Q: The target is antibiotic biosynthesis monooxygenase from Alphaproteobacteria: MLILAGTVRLPPENLPAARLVIARMVAASRAEPGCIAYSFAEDLEEPGLLRIFEVFRDREAQQAHAASQHMKDWRATWEDLGIGDKQITHYEVLATAES

The starting nanobody binder, numbered sequentially, is: QLQLVESGGGLVQPGGSLRLSCEASGFDFEFAALGWYRQAPGKQRELVAFIFLEYIKRYADSVKGRFTISRDNAKNTVYLQMNSLRPEDTAIYYCAKREPGSGGSPSEDNLYWGKGTPVTVSS

Co-folded model of the target and the binder:
């Protein structure tokens, strides 16, 4: 199981446009067969800081995600939205869920 | 197939107004980054106005306050309203779409272009 977690930043004035683009991309990512979890969240304390959490079954699933058309479309919007300061870490993990 | 078809150009007197239209097809119009460029005789093409998702609009300094870019997603059309026209606005006006996978400010190498619509501002 592979987790990708981190942050990106954008100008807060672009958040209305970013929400539309991200909602479309997140919906498409969640529909991928190998995608277990996928979310972008706005940080409550820092406007324009987006926190990213992605979970894939394996490296092959993550690579299929990265090569997808909806991810190409998403990356094409980055300069228009002012997306920058990408900080992403990859974690290879054994998942154990307890509630 | 991707197409951009400009219309609405013509001859207009200084101080007049003109509205350009660009009908688009062959791509996801709503989420496309679109713009208007112009090329005067003997000059390089320059950005006039840019629009993304109705929320992000940019203008060349030379047209700020006079030109307005807009879009109608139901008609797959981008507009350029040109007011208070001057002789230096005389050019061929091109509609352009940003190429997928390219970031940043558009250049000729990363844009799809229409064939242009001529605008002449003279007495």
């Amino acid at each position: 199981m592979l987790i990708l977690a981190g942050t990106v930043r954008l100008p807060p004035e672009n958040l209305p446009a970013a929400r539309l683009v991200i909602a479309r991309m997140v919906a498409a990512s969640r529909a991928e067969p190998g995608c277990i979890a996928y979310s972008f969240a706005e940080d409550l304390e820092e406007p324009g800081l987006l926190r990213i959490f992605e979970v894939f079954r394996d490296r092959e699933a993550q690579q299929a995600h990265a090569a997808s058309q909806h991810m190409k479309d998403w990356r094409a919007t980055w300069e228009d939205l002012g997306i920058g300061d990408k900080q992403i870490t990859h974690y290879e993990v054994l998942a154990t869920a307890e509630s | 197939q991707l197409q951009l078809v400009e219309s609405g150009g013509g001859l207009v007197q200084p101080g007049g107004s003109l509205r350009l239209s660009c009908e688009a097809s062959g791509f996801d119009f709503e989420f496309a980054a679109l713009g208007w460029y112009r090329q005067a005789p003997g000059k390089q093409r320059e950005l006039v106005a840019f629009i993304f998702l109705e929320y992000i609009k940019r203008y060349a300094d030379s047209v700020k306050g006079r030109f307005t870019i807009s879009r109608d997603n139901a008609k797959n059309t981008v507009y350029l309203q040109m007011n208070s026209l001057r002789p230096e606005d005389t050019a061929i006006y091109y509609c352009a779409k940003r190429e997928p996978g390219s970031g940043g400010s558009p250049s000729e190498d990363n844009l799809y272009w229409g064939k242009g619509t001529p605008v002449t501002v003279s007495s």

A: All structures and binding effects here are computed predictions, not measurements.

Q: What comes of mutating the binder's phenylalanine 31 to tyrosine, alanine 33 to histidine, arginine 98 to histidine and glycine 104 to leucine?

A: Predicted affinity decreases. Neither this variant nor the start docks reliably, so contacts cannot explain why.

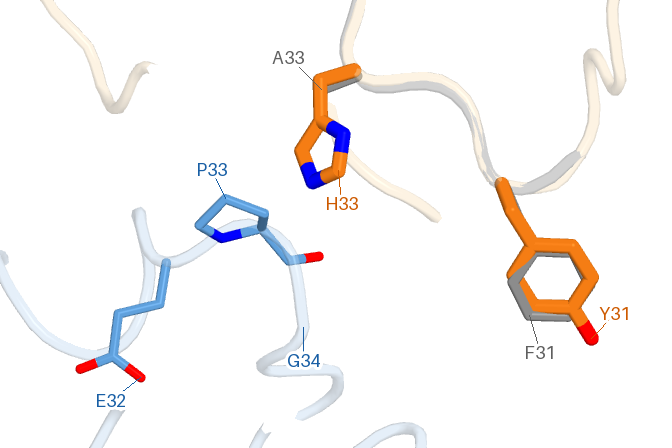
Phenylalanine 31 to tyrosine and alanine 33 to histidine, with old side chains (gray) overlaid on the new pose (orange) near target Glu32, Pro33 and Gly34 (blue). Each close-up shows one of several predicted models, with close polar atoms joined by dashes; the text goes by what most predictions agree on, which may be fewer bonds.

Q: And tyrosine 55 to tryptophan, serine 102 to isoleucine and serine 105 to tyrosine?

A: The modelled interaction gets weaker, again with no dependable pose. The start remains the best design so far.

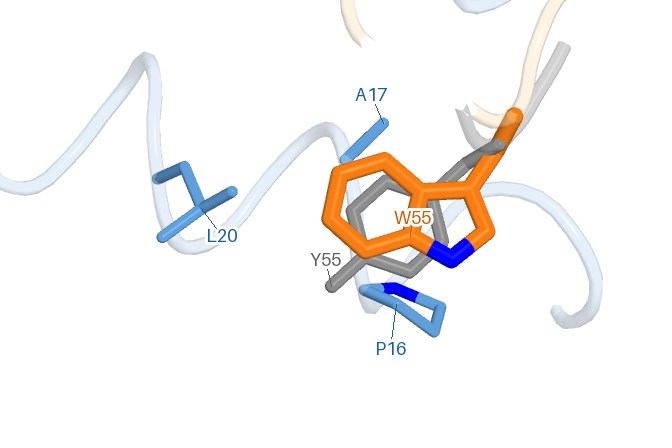
Tyrosine 55 to tryptophan, near target Pro16, Ala17 and Leu20.

Q: What about phenylalanine 52 to leucine, proline 100 to threonine, serine 102 to glutamate and glutamate 108 to aspartate?

A: Predicted affinity increases, and all four carry forward. A defined pose appears, with Leu52 against target Thr77 and Leu81. Thr100 hydrogen-bonds to target Lys72 and Arg75, perhaps helped by a backbone NH that proline lacks. Glu102 touches target Ala66 and Arg75, while Asp108 makes no lasting contact.

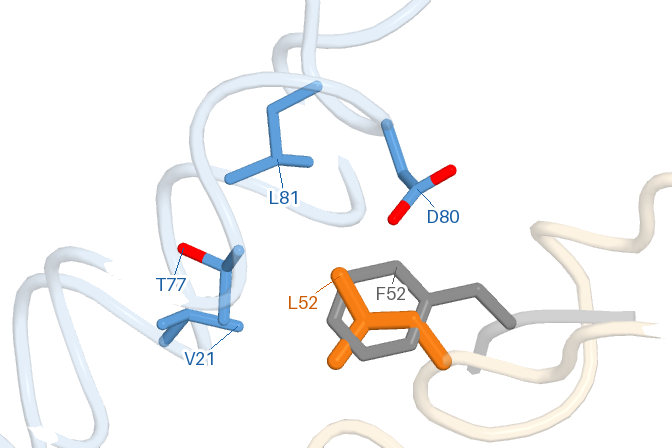
Phenylalanine 52 to leucine, near target Thr77 and Leu81.

Q: Phenylalanine 50 to tyrosine, arginine 98 to glycine and threonine 100 to isoleucine?

A: The modelled interaction gets much weaker, and the pose becomes uncertain. Losing Arg98's salt bridge to target Asp80 and hydrogen bond to target Ala76 plausibly contributes.

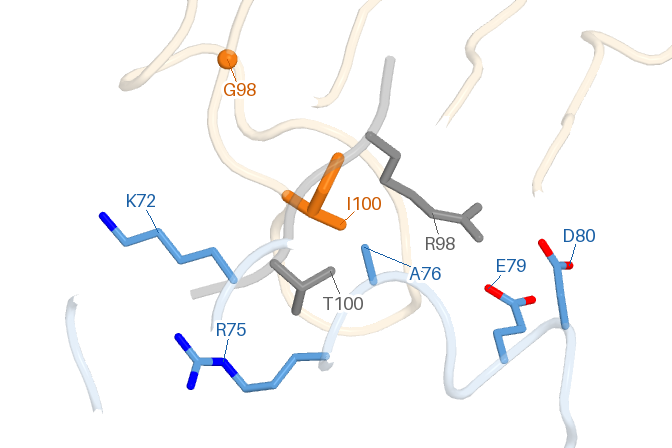
Threonine 100 to isoleucine and arginine 98 to glycine, near target Arg75 and Asp80.

Q: How about alanine 33 to proline, phenylalanine 50 to lysine and isoleucine 56 to leucine?

A: The modelled interaction strengthens, making this the best design so far. Where Phe50 rested against target Asp80, Lys50 forms salt bridges with both Glu79 and Asp80, probably a better match for that acidic patch. Pro33 reaches target Thr77 as well as Ala76, and Leu56 shifts from target Asp80 to Leu81. Binder Glu30 also pairs with target Arg24.

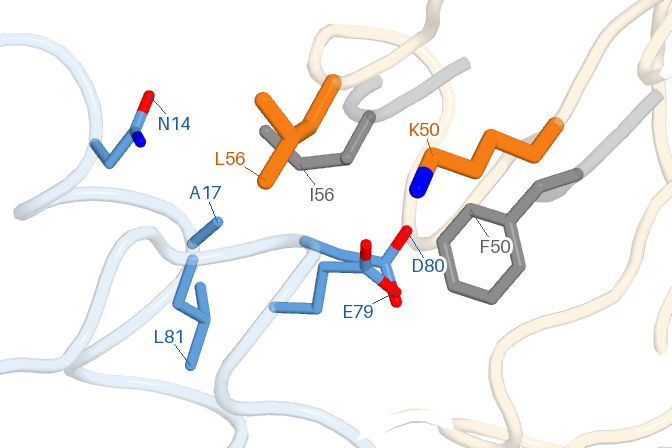
Isoleucine 56 to leucine and phenylalanine 50 to lysine, near target Glu79, Asp80 and Leu81.

Q: Lysine 50 to phenylalanine, leucine 52 to phenylalanine, threonine 100 to tyrosine and glutamate 102 to proline?

A: Predicted affinity decreases sharply, and no reliable pose remains. Lys50's charge is gone, and three added aromatic rings may crowd the interface.

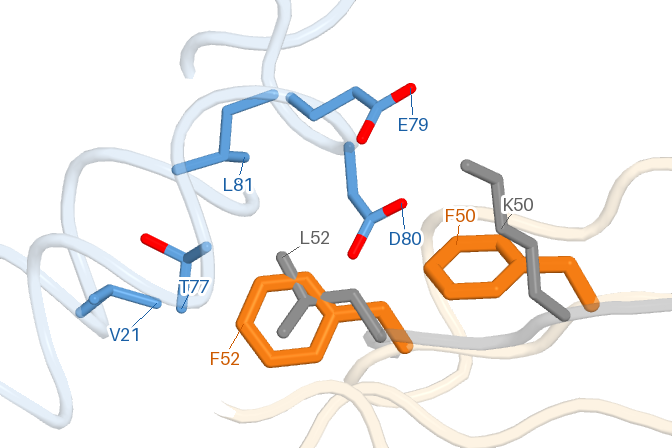
Leucine 52 and lysine 50 each to phenylalanine, near target Glu79 and Asp80.

Q: Proline 33 to alanine, leucine 52 to phenylalanine, glutamate 102 to serine and glycine 103 to serine?

A: This variant's modelled interaction is far weaker, with uncertain docking. Pro33 and Leu52 both lay against target Thr77, so that packing may be disturbed.

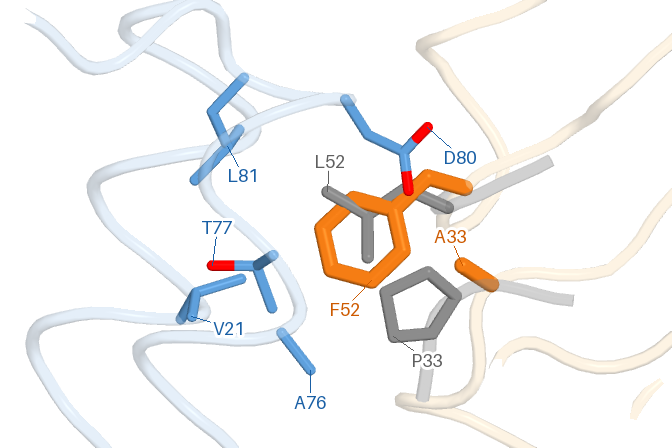
Leucine 52 to phenylalanine and proline 33 to alanine, near target Ala76 and Thr77.

Q: What if leucine 52 to phenylalanine comes with leucine 56 to isoleucine and glycine 103 to serine?

A: Predicted affinity decreases. Phe52 additionally reaches target Val21, but Ile56 only grazes target Leu81, and binder Glu30 loses its salt bridge. The larger ring may shift the binder.

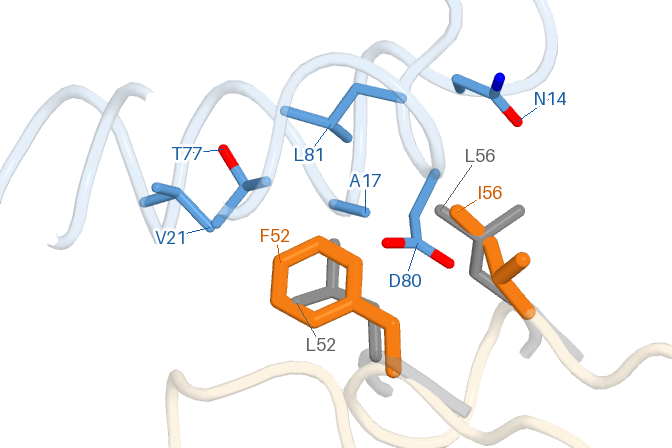
Leucine 52 to phenylalanine and leucine 56 to isoleucine, near target Val21 and Leu81.

Q: Proline 33 to tryptophan, threonine 100 to isoleucine and glycine 103 to asparagine?

A: The modelled interaction weakens greatly, leaving no clear pose. Tryptophan may not fit where proline met target Ala76 and Thr77, and isoleucine lacks threonine's hydroxyl for bonding to the backbone of target Lys72.

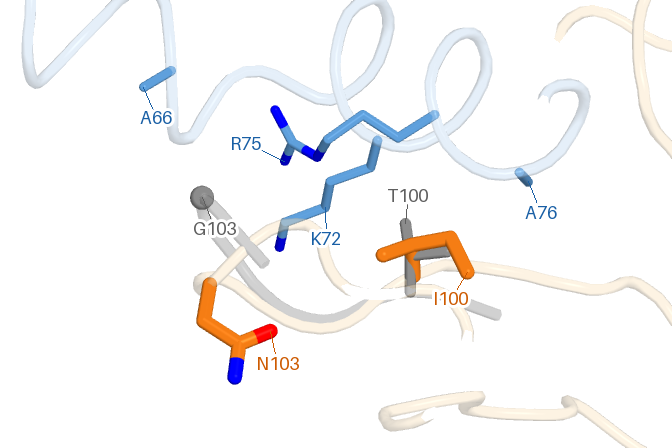
Threonine 100 to isoleucine and glycine 103 to asparagine, near target Lys72 and Arg75.

Q: And proline 33 to aspartate, glycine 101 to tyrosine, glycine 103 to glutamine and proline 106 to valine?

A: Predicted affinity decreases steeply. Asp33 sits near target Asp80, where repulsion is likely. Tyr101 touches target Lys72 but gives up glycine's hydrogen bond to Arg75, and Val106 loses proline's contact with target Trp78.

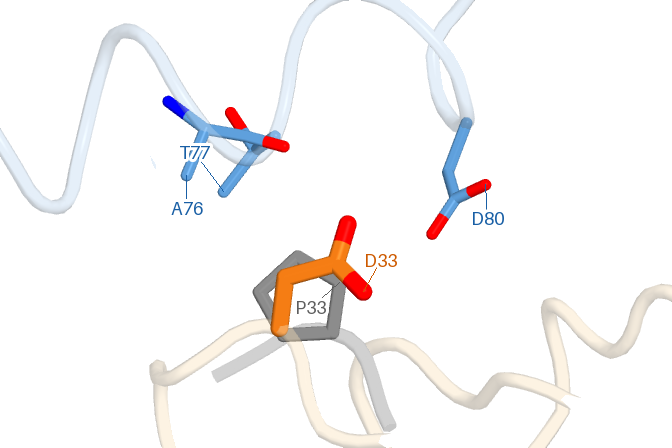
Proline 33 to aspartate, near target Ala76, Thr77 and Asp80.

Q: Proline 33 to histidine, lysine 50 to tyrosine, glutamate 102 to phenylalanine and glycine 103 to valine?

A: A much weaker modelled interaction results, without a trustworthy pose. Tyrosine cannot replace Lys50's salt bridges, and histidine may crowd proline's spot.

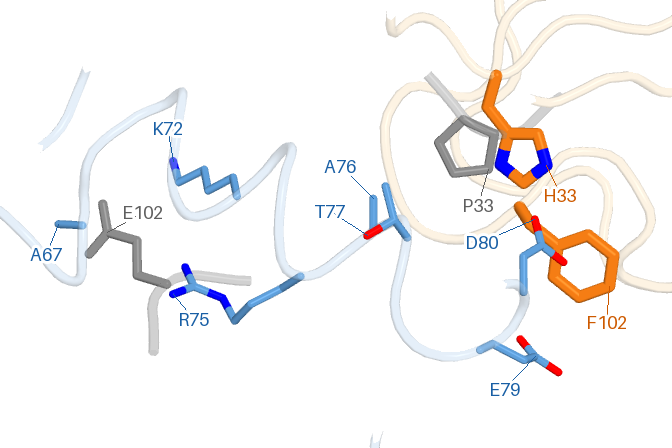
Proline 33 to histidine and glutamate 102 to phenylalanine, near target Ala67 and Ala76.

Q: What about proline 33 to leucine, lysine 50 to tryptophan and glutamate 102 to phenylalanine?

A: Predicted affinity again decreases greatly, and docking is unresolved. Added bulk and a lost positive charge opposite target Glu79 and Asp80 are plausible causes.

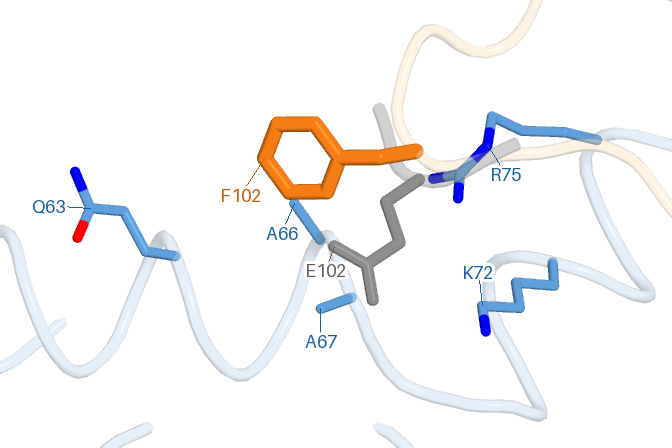
Glutamate 102 to phenylalanine, near target Ala66, Ala67 and Arg75.

Q: Leucine 56 to asparagine, arginine 58 to glycine and arginine 98 to serine?

A: The modelled interaction gets far weaker. Ser98 loses arginine's salt bridges to target Glu79 and Asp80, and Gly58 loses a faint contact with Glu79. Asn56 trades packing against target Leu81 for a hydrogen bond to Asn14. The acidic patch seems to need positive partners.

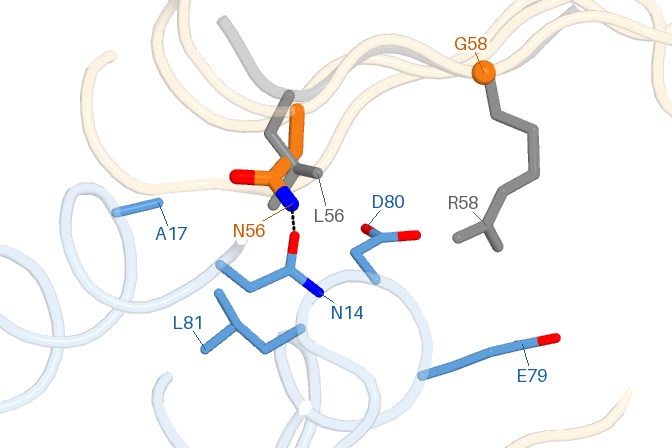
Leucine 56 to asparagine and arginine 58 to glycine, near target Asn14, Glu79 and Leu81.

Q: Proline 33 to alanine, with threonine 100, glutamate 102 and glycine 103 each to serine?

A: Predicted affinity is about unchanged, so none is kept. Ala33 still touches target Ala76, and Ser100 hydrogen-bonds to target Lys72 and Arg75. The other three mutations fared badly earlier alongside Phe52, which casts suspicion on that ring.

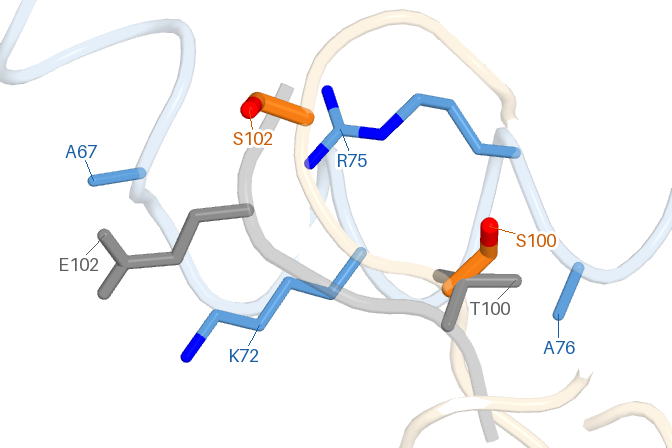
Threonine 100 and glutamate 102 each to serine, near target Lys72 and Arg75.

Q: Proline 33 to serine, glutamate 102 to glycine and proline 106 to arginine?

A: The modelled interaction holds roughly steady, and the best design so far stands. Ser33 swaps proline's packing for a hydrogen bond to target Asp80, perhaps offsetting lost contacts with target Ala67 and Trp78.

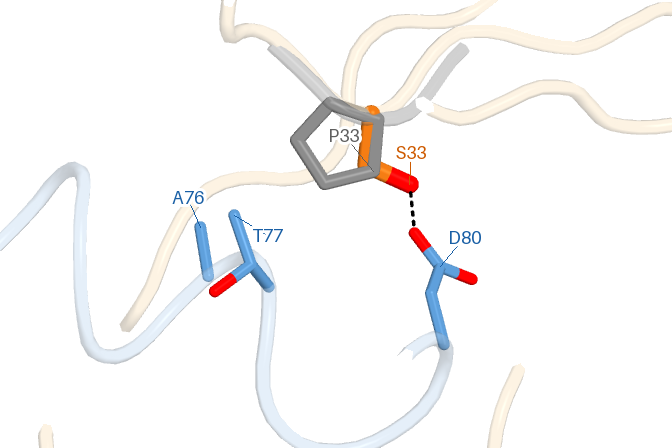
Proline 33 to serine, near target Ala76, Thr77 and Asp80.

Q: Glutamate 99 to asparagine, threonine 100 to arginine and asparagine 110 to tyrosine?

A: Predicted affinity increases, and all three are kept. Arg100 hydrogen-bonds to the target backbone at Arg75 instead of Lys72, despite the nearby like charge. Asn99 brushes target Ala76, and Tyr110 makes no stable contact. With binder Arg98 and Gly101 losing hydrogen bonds, the contacts do not clearly explain the gain.

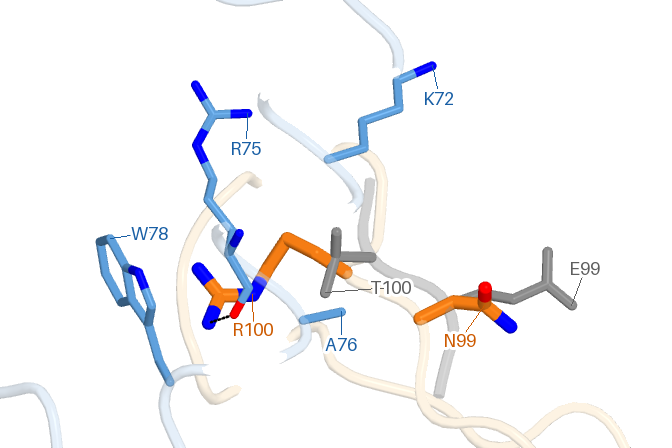
Threonine 100 to arginine and glutamate 99 to asparagine, near target Arg75 and Ala76.

Q: Phenylalanine 31 to isoleucine, lysine 50 to tyrosine, leucine 52 to valine and arginine 100 to glutamine?

A: The modelled interaction becomes much weaker, with no settled pose. Lys50's salt bridge disappears, and the smaller side chains may leave gaps where Phe31 met target Leu20 and Val21, and Leu52 met target Thr77 and Leu81.

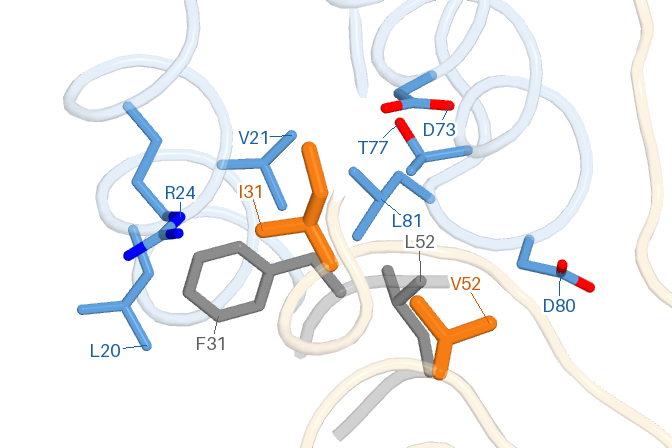
Phenylalanine 31 to isoleucine and leucine 52 to valine, near target Leu20, Val21 and Leu81.

Q: Which design is best overall?

A: The variant that adds Asn99, Arg100 and Tyr110 to the earlier Pro33, Lys50, Leu52, Leu56, Glu102 and Asp108. Its predicted affinity is far above the start's, with moderate confidence in the interface. Its sequence is: QLQLVESGGGLVQPGGSLRLSCEASGFDFEFAPLGWYRQAPGKQRELVAKILLEYLKRYADSVKGRFTISRDNAKNTVYLQMNSLRPEDTAIYYCAKRNRGEGGSPSDDYLYWGKGTPVTVSS

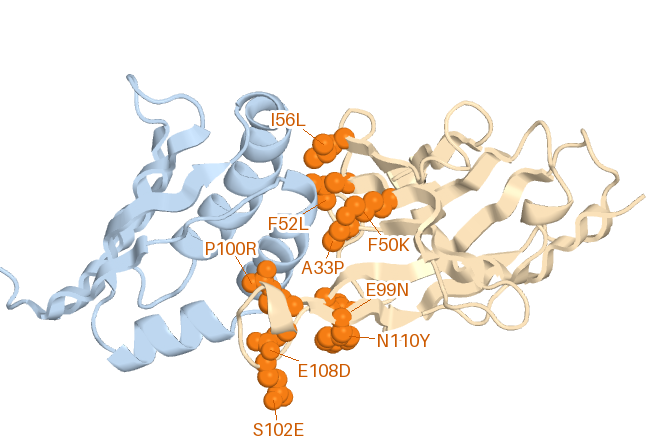
The final complex, with the target pale blue, the binder pale orange and mutated side chains as orange spheres.

Q: What does this target want from a binder?

A: Every variant combines mutations, so individual roles are inferred. The predictions favor positive charges, Lys50 and Arg98, facing the target's Glu79 and Asp80 patch, while binder Asp28 and Glu30 pair with target Arg24. They also favor fitted hydrophobic packing on the helices: Phe31 against target Leu20 and Val21, and Leu52 and Leu56 against target Leu81.

Binder position 33 suits something compact, such as proline, alanine or serine. Position 100 does well hydrogen-bonding near target Lys72 and Arg75, as arginine, threonine or serine. The predictions disfavor bulk or negative charge at 33, aromatic rings at 50 and 52, isoleucine or tyrosine at 100, and losing Arg98.